Q: The target is a DUF5082 domain-containing protein from Eubacteriales, possibly just one domain of it.

Target sequence: MTPEAATYPKLKKIKAELDNQNNLIFQAEQQRGNLEIELSDLKGLAKLTRKAELQRKIDEKTDYINRLKIGLSNMVRNYGFENMNEFYLSYKESKIAYAEYQQEVDDWKKSNDNAVTPMNKTEMMSEKLARLQKDVGKFRQNNRRTFDKEMR

Starting binder: MSEELEKLLEKTINTALEILDEQYEVAKEKSKNGGKVSPETMKLIRYNIMGIMLDMVADLLDNKEYLDFYKELERKMRKRAKKLLEEQ

Modelled complex:
């Protein structure tokens, strides 16, 4: 397994978190767009009475969107990438290398009818693996992930 | 890196080495090559164990720590696998 293939599980989790942040940005931009349409549709006395309130909501949403975008950039840098493009290139390389590794494992299984199959996450070593999973779980519970704090 | 995290990673590597020894013996019993495990079989056993360990700790480590852990895990498992193959 190449270094690129070995990084894929980590980069996949990072990508899921970045996708989550991007979805929050997209949803907030849609909400701002709806407010902008409501503002442009104001007529008569409603325009005089509600314009300031709608503009305030738009400005608040814009500030929120900007904070989410800064948060996205901070996540990328905290994960050790200069920018989002560098991350996505590394992610794509890792995904391809991991697929090649999986194909090598699958080909090996077909060629070795009595050989040990590669174990899955939960098969065979359950007692030793379960003990380790418990210890990791205790550590995770006692040590919250720092990037959640940085998104504030 | 905290001392607690370092100890957890050491435990993770030691568990991986124990599982490697066990899977080697199972493969040896099932071998059609005169009770010998091929280098290709050992490589794939080793890689599968590493994937499980890396997935388990991935969210505990930043990218540099993760790569450092990968390198140390790979080095120790490759060394143990080489020794097992040479002794058979």
């Amino acid at each position: 397994m190449t270094p690129e293939a070995a990084t894929y599980p980590k980069l996949k989790k990072i990508k899921a978190e970045l996708d989550n942040q991007n979805n929050l940005i997209f949803q907030a931009e849609q909400q701002r767009g709806n407010l902008e349409i409501e503002l442009s549709d104001l007529k008569g006395l409603a325009k005089l009475t509600r314009k300031a309130e709608l503009q305030r909501k738009i400005d608040e949403k814009t500030d929120y969107i900007n904070r989410l975008k800064i948060g996205l950039s901070n996540m990328v840098r905290n994960y050790g990438f200069e920018n989002m493009n560098e991350f996505y290139l590394s992610y794509k390389e890792s995904k391809i290398a991991y697929a090649e590794y999986q194909q090598e494992v699958d080909d090996w299984k077909k060629s070795n009818d009595n050989a040990v199959t590669p174990m899955n996450k939960t098969e065979m070593m359950s007692e030793k693996l379960a003990r380790l999973q418990k210890d990791v779980g205790k550590f995770r519970q006692n040590n919250r992930r720092t990037f959640d704090k940085e998104m504030r | 890196m905290s001392e607690e995290l370092e100890k957890l990673l050491e435990k993770t590597i030691n568990t991986a080495l124990e599982i490697l020894d066990e899977q080697y013996e199972v493969a040896k019993e099932k071998s059609k090559n005169g009770g010998k495990v091929s280098p290709e079989t050992m490589k794939l056993i080793r890689y599968n164990i590493m994937g499980i360990m890396l997935d388990m700790v991935a969210d505990l480590l930043d990218n540099k720590e993760y790569l450092d852990f990968y390198k140390e895990l790979e080095r120790k498992m490759r060394k143990r696998a080489k020794k097992l193959l040479e002794e058979q």

The structures and outcomes discussed here are computed predictions, unverified by measurement.

Take p.Lys32Arg+p.Tyr47Arg. Binder Lys32 rests against target Asn114, while Tyr47 touches target Met1 and Tyr101 and hydrogen-bonds to the Met1 backbone. Is this mutant predicted to bind more weakly or more strongly than the starting design?

A: More weakly, most likely. No reliable bound arrangement emerges, so contacts cannot explain the loss. Arginine may fit poorly between those largely nonpolar target side chains.

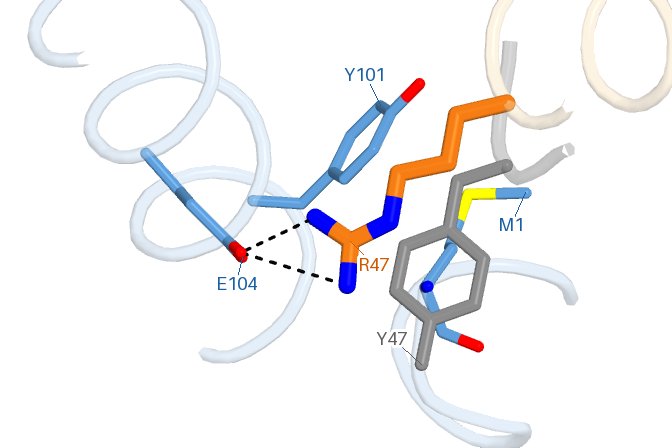
The p.Tyr47Arg site beside target Met1, Tyr101 and Glu104, with the old side chain gray, the new one orange and target residues blue. Each close-up shows one of several predicted models, with close polar atoms joined by dashes; the text goes by what most predictions agree on, which may be fewer bonds.

Q: In the binder's first helix, Leu8 meets target Asp135, Val136 and Phe139. In its second, Met56 meets target Leu132, Gln133 and Val136. Does p.Leu8Ala+p.Met56His make the modelled association less stable?

A: Yes, much less, and the binder's placement becomes uncertain. Shrinking one hydrophobic side chain and making another polar probably undermines the packing along this target helix.

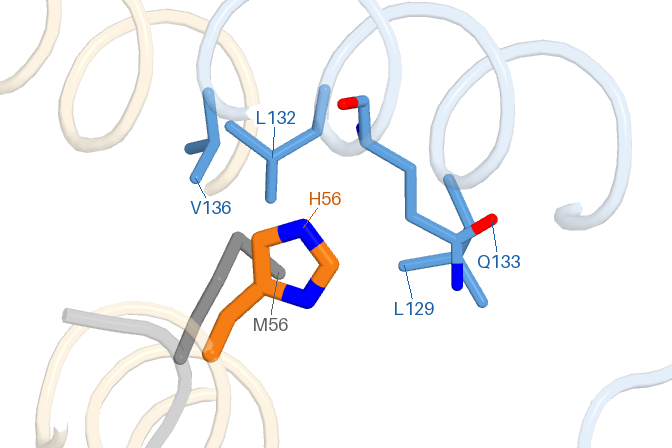
The p.Met56His site with target Leu129, Leu132, Gln133 and Val136.

Q: Binder Leu44 touches target Trp108, and Asn48 touches target Met119, hydrogen-bonding to its backbone. Claim: p.Leu44Met+p.Asn48Met leaves predicted binding about equal. True or false?

A: False; predicted binding improves, making this the running best. Both methionines reach target Val105 and Trp108, with Met44 adding Glu104 and Met48 retaining Met119. Flexible hydrophobic chains seem to cover this patch well enough to offset the lost hydrogen bond.

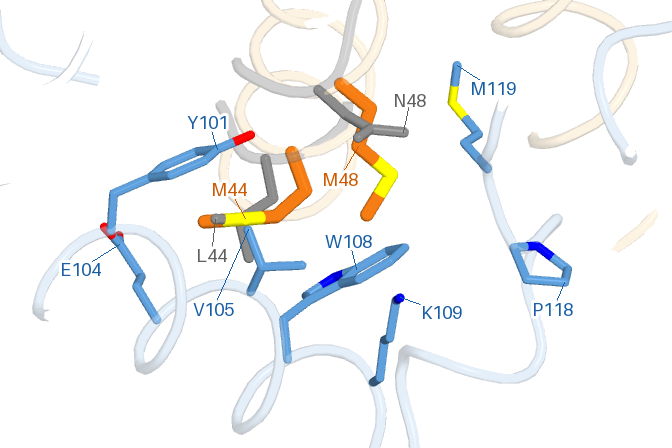
The p.Leu44Met+p.Asn48Met sites near target Val105, Trp108 and Met119.

Q: Binder Lys11 touches target Leu132 and forms a salt bridge with Asp135. Asn63, in the third helix, grazes target Lys10, Leu11, Tyr79 and Phe81. Would p.Lys11Asn+p.Asn63Ser be expected to weaken or strengthen binding?

A: Probably neither, so the running best stands. Asn11 loses the salt bridge, and Ser63 only brushes target Lys10 and Tyr79. That bridge may contribute little.

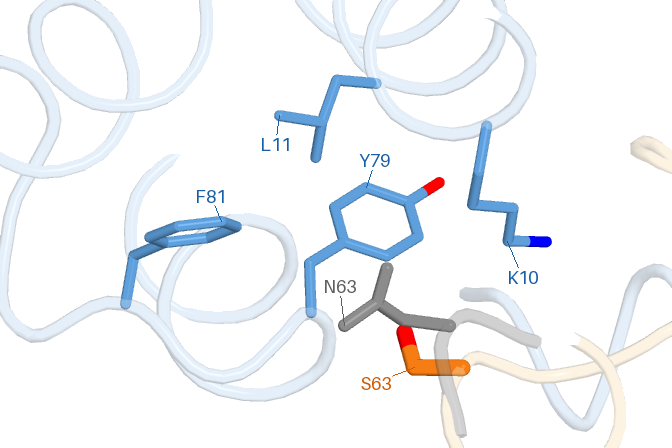
The p.Asn63Ser site with target Lys10, Leu11, Tyr79 and Phe81.

Q: Binder Gln23 lies against target Met119, and the Ala58 backbone hydrogen-bonds to target Lys10. Does p.Gln23Ser+p.Ala58Val destabilize the predicted complex?

A: No, it becomes more stable, and both mutations carry forward. Val58 keeps the hydrogen bond and nestles against target Pro9, Lys10 and Lys13, plausibly using the lysines' hydrocarbon stems. Ser23 makes little contact, but neighboring binder Glu22 gains some, so either mutation could be helping.

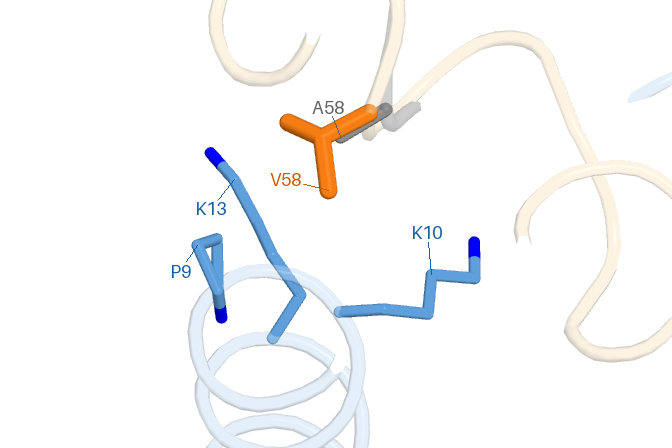
The p.Ala58Val site with target Pro9, Lys10 and Lys13.

Q: Binder Leu8 covers target Asp135, Val136 and Phe139, and Leu60 touches Phe139 and Arg140. True or false: p.Leu8Asp+p.Leu60Ser and the running best bind about equally in the model?

A: False; the mutant is predicted to bind worse. Each new residue retains only target Phe139. As with the earlier alanine, removing Leu8 probably sacrifices hydrophobic cover, and aspartate also brings negative charge near target Asp135. Ser60 may share the blame.

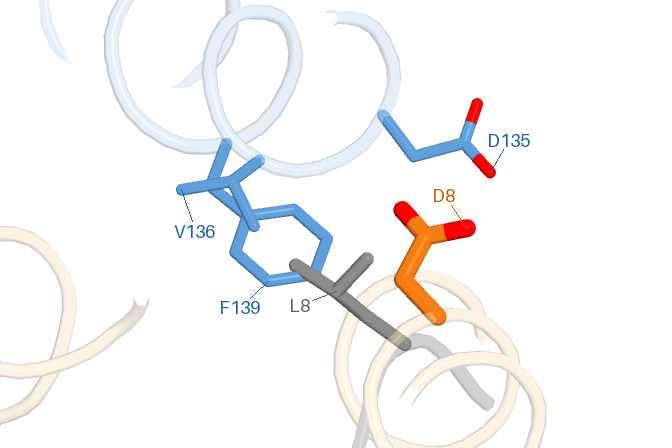
The p.Leu8Asp site with target Asp135, Val136 and Phe139.

Q: Binder Met48 sits against target Val105 and Trp108, and Leu54 against target Met1. Is predicted binding weaker or stronger with p.Met48Phe+p.Leu54Ser?

A: Weaker, most likely. Phe48 leaves its patch for target Asn120, and Ser54 has no consistent partner. A rigid ring may not fit where methionine does, though losing the leucine could matter too.

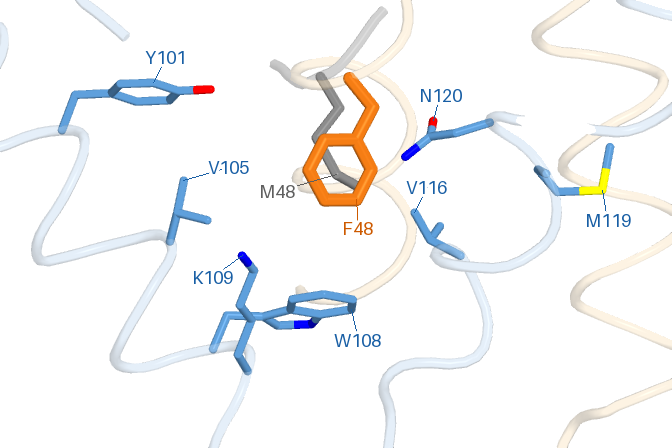
The p.Met48Phe site near target Val105, Trp108 and Asn120.

Q: Binder Ser23 skims target Pro118 and Met125, while Met48 contacts Val105 and Trp108. Does p.Ser23Asn+p.Met48Pro lower the computed stability of the complex?

A: Yes, it does. Asn23 remains marginal, and Pro48 holds only target Val105. Proline is short and lacks the backbone hydrogen a helix needs, making it the likelier cause.

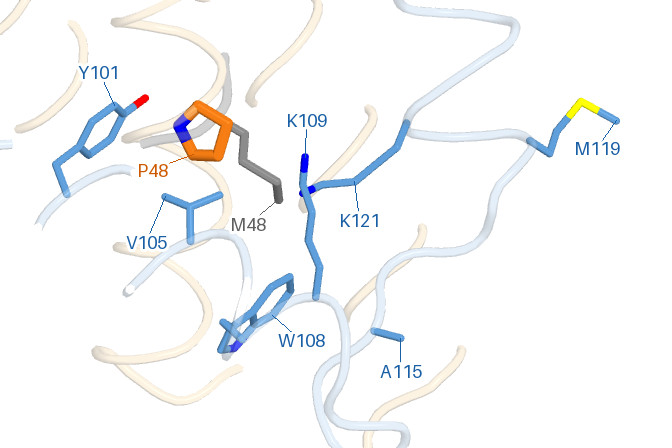
The p.Met48Pro site near target Tyr101, Val105 and Trp108.

Q: Binder Glu22 lies along target Met124 and Met125 and pairs with Lys128. Tyr70 touches target Pro3 and Ala6 and hydrogen-bonds to the Met1 backbone. Claim: p.Glu22Tyr+p.Tyr70Leu makes little predicted difference. True or false?

A: False; predicted binding is worse. Tyr22 trades its partners for target Thr122, while Leu70 keeps its packing but cannot make the hydrogen bond. Either loss could be responsible.

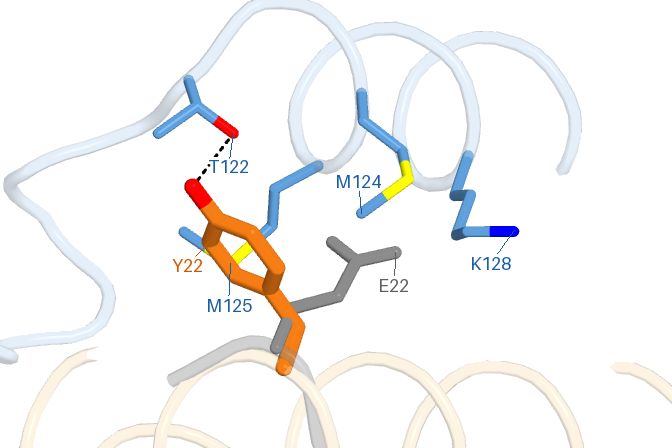
The p.Glu22Tyr site with target Thr122, Met124, Met125 and Lys128.

Q: Binder Ser23 hardly reaches target Pro118 and Met125, and Lys30 only grazes target Asn114. Should p.Ser23Val+p.Lys30Trp bind more weakly or more strongly in the model?

A: Probably neither, and it is set aside. Val23 meets target Met119, and Trp30 meets Thr117, Pro118 and Lys121. Binder Met48 loses target Val105, among other losses, so the changes may cancel.

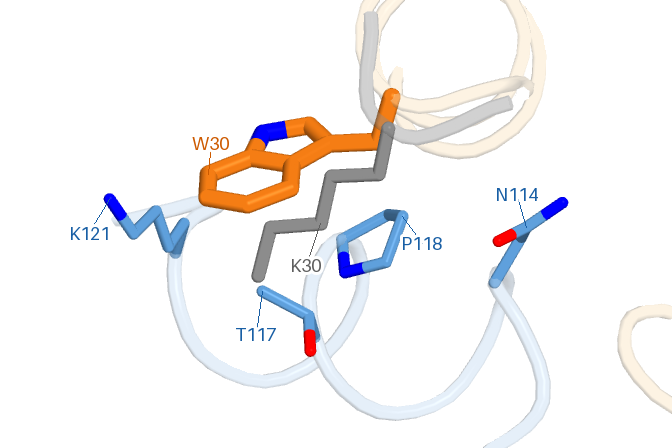
The p.Lys30Trp site with target Asn114, Thr117, Pro118 and Lys121.

Q: Binder Glu40 touches target Trp108. Tyr47 packs against target Met1 and Tyr101, with hydrogen bonds to both. Does p.Glu40Tyr+p.Tyr47Gly make the predicted association less stable?

A: No, more stable; this becomes the running best. Tyr40 keeps target Trp108 and hydrogen-bonds to Glu104, replacing a potentially repulsive acid. Gly47 keeps its backbone bond to target Tyr101, and binder Met48 gains one. A small residue at 47 may allow a closer approach, consistent with the arginine result, but neither mutation is isolated.

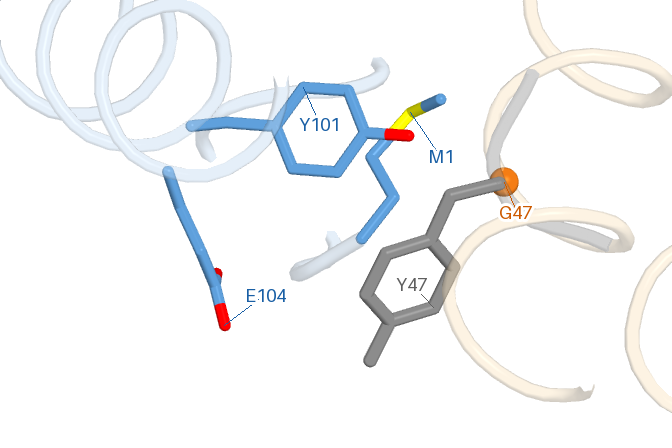
The p.Tyr47Gly site with target Met1, Tyr101 and Glu104.

Q: Binder Thr12 rests on target Leu132. Tyr66 lies against target Lys10 and hydrogen-bonds to the Ala6 backbone. True or false: p.Thr12Gly+p.Tyr66Leu leaves expected binding roughly unchanged?

A: False; it is predicted to be far worse. Gly12 scarcely reaches target Leu132, and Leu66 keeps Lys10 but loses the hydrogen bond. Both of these contact regions probably weaken, and glycine may also loosen the first helix.

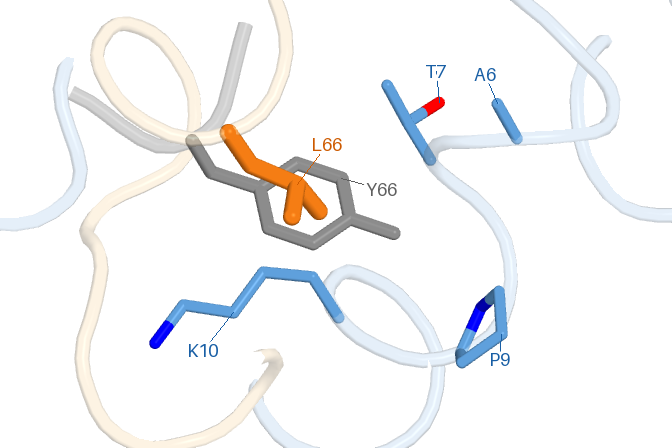
The p.Tyr66Leu site with target Ala6, Thr7, Pro9 and Lys10.

Q: Binder Gly51 makes only glancing contact with target Met1, and Ile52 sits against target Met119. Does the model have p.Gly51Met+p.Ile52Glu binding more weakly or more strongly?

A: More strongly, most likely, and both are kept. Met51 reaches target Met1, Tyr98 and Tyr101, while Glu52 only brushes Met119 and Leu129. Filling vacant space beside the aromatic rings is the plausible gain, perhaps helped by the earlier removal of binder Tyr47.

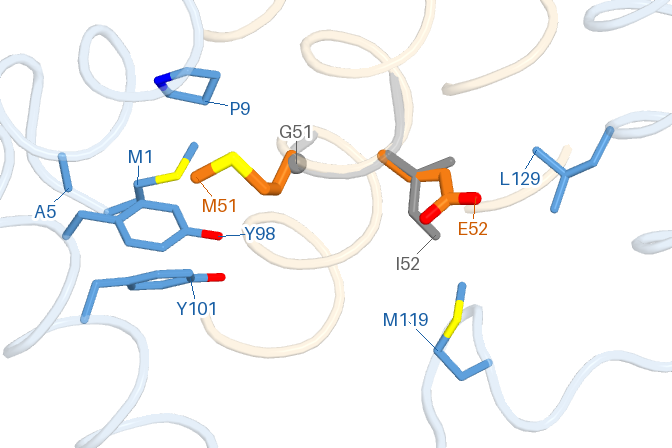
The p.Gly51Met+p.Ile52Glu sites near target Met1, Tyr98, Tyr101, Met119 and Leu129.

Q: Binder Glu22 touches target Met124 and Met125 and forms a salt bridge with Lys128; Ile45 touches target Val116. Does p.Glu22Leu+p.Ile45Leu reduce predicted stability?

A: No, it stays about the same, as does the running best. Leu22 contacts all three of the glutamate's partners, and Leu45 shifts to target Pro118. Staying on this patch, which Tyr22 did not, may matter more than charge.

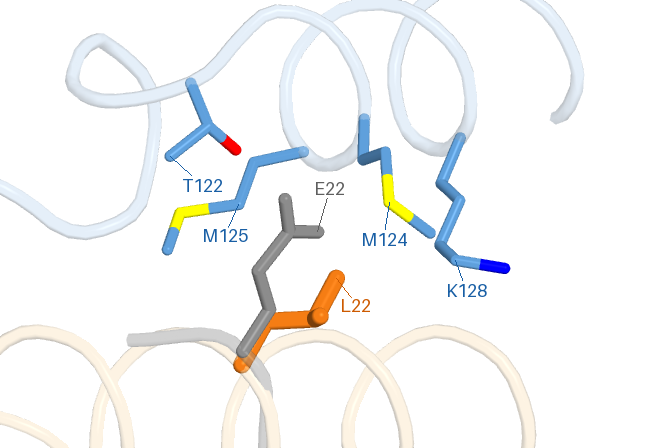
The p.Glu22Leu site with target Thr122, Met124, Met125 and Lys128.

Q: Binder Asp55 grazes target Pro9. Asn63 now touches target Ile14 and hydrogen-bonds to the Tyr79 backbone. Claim: p.Asp55Glu+p.Asn63Leu is predicted to match the running best. True or false?

A: False; it is predicted to bind better and takes over. Glu55 settles against target Pro9, and Leu63 against Lys10, Leu11 and Phe81, a largely hydrophobic site that serine hardly reached. Binder Glu52 also gains a salt bridge to target Lys121, so the benefit may have several sources.

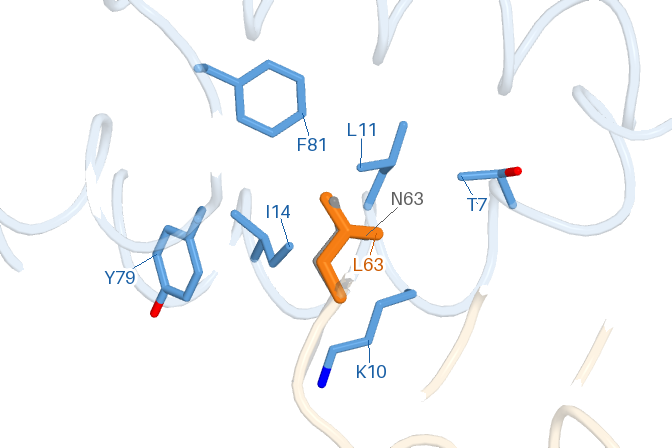
The p.Asn63Leu site near target Lys10, Leu11, Ile14, Tyr79 and Phe81.

Q: Binder Glu18 touches target Lys128, and Met44 spans target Glu104, Val105 and Trp108. Would p.Glu18Ala+p.Met44Lys weaken or strengthen modelled binding?

A: Probably neither, so it is not adopted. Ala18 still meets target Lys128. Lys44 keeps Trp108 and forms a salt bridge with Glu104, perhaps compensating for its lost Val105 contact and binder Tyr40's lost hydrogen bond.

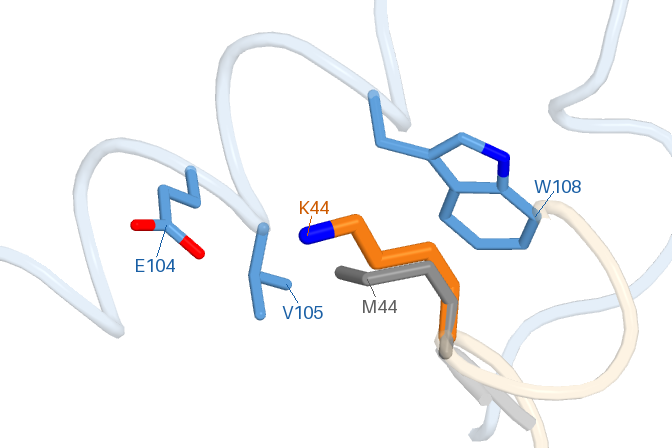
The p.Met44Lys site with target Glu104, Val105 and Trp108.

Q: Binder Glu18 lies against target Lys128, and Lys30 now against target Val116. Does p.Glu18Tyr+p.Lys30Phe make the computed association less stable?

A: Yes, far less, with no dependable placement to explain why. Alanine at 18 and tryptophan at 30 were tolerated earlier, so crowding by Tyr18 is a possibility, but only that.

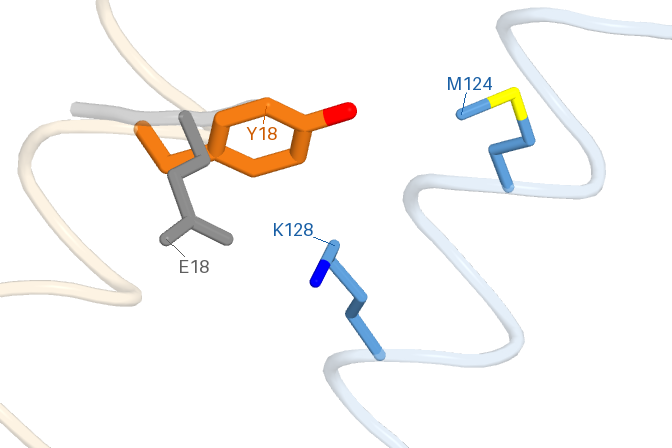
The p.Glu18Tyr site with target Met124 and Lys128.

Q: Binder Met48 contacts target Val105, Trp108 and Met119, with a backbone hydrogen bond to Tyr101. Leu54 touches target Ala6. True or false: p.Met48Ile+p.Leu54Phe binds about as well as the running best in the model?

A: True, and it is not carried forward. Ile48 retains everything except target Met119, while Phe54 adds Met1. Unlike phenylalanine or proline at 48, isoleucine keeps both Val105 and Trp108, which may explain the tolerance.

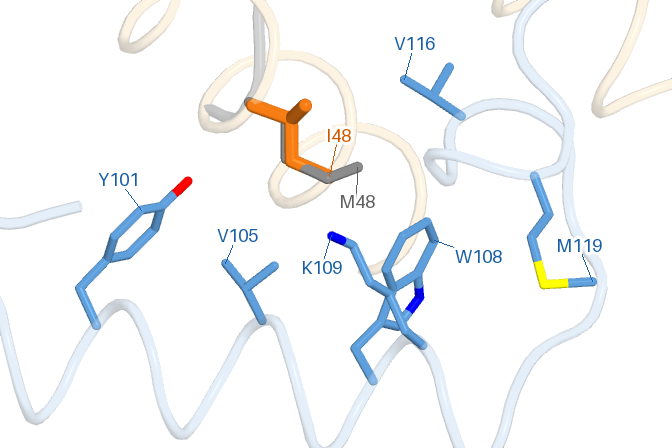
The p.Met48Ile site near target Tyr101, Val105, Trp108 and Met119.

Q: Which design is best overall?

A: The one carrying p.Gln23Ser+p.Glu40Tyr+p.Leu44Met+p.Tyr47Gly+p.Asn48Met+p.Gly51Met+p.Ile52Glu+p.Asp55Glu+p.Ala58Val+p.Asn63Leu. It is predicted to bind far better than the start, with a confidently modelled interface.

Final binder: MSEELEKLLEKTINTALEILDESYEVAKEKSKNGGKVSPYTMKMIRGMIMMEMLEMVVDLLDLKEYLDFYKELERKMRKRAKKLLEEQ

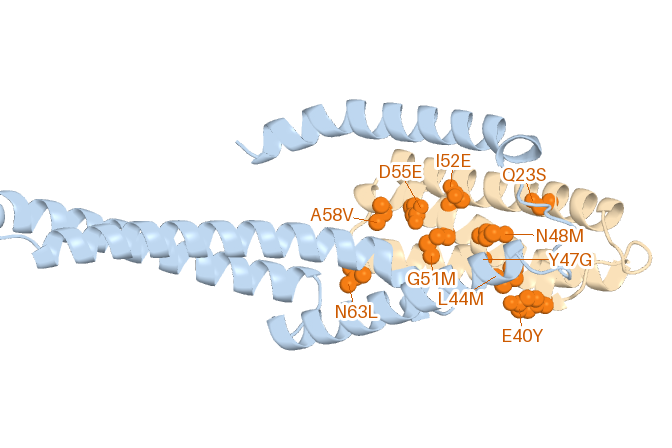
The whole final complex, with the target pale blue, the binder pale orange and side chains that differ from the start as orange spheres.

Q: What does this target want from a binder?

A: The predictions favor nonpolar packing in three regions, though paired mutations leave individual contributions uncertain. Along target Leu132, Val136 and Phe139, they favor keeping binder Leu8, Thr12, Met56 and Leu60.

Around target Tyr98, Tyr101, Glu104, Val105 and Trp108, they favor binder Tyr40, a long side chain at 44, glycine at 47, methionine or isoleucine at 48, and methionine at 51.

Near the target's N-terminus and Phe81, they favor a hydrophobic residue at binder position 54, plus Val58, Leu63 and the tyrosines at 66 and 70. The salt bridges from binder positions 11 and 22 appear replaceable.

The predictions argue against shrinking the hydrophobic anchors or making them polar, and against glycine at binder position 12, arginine at 47, proline or phenylalanine at 48, and possibly tyrosine at 18 or 22.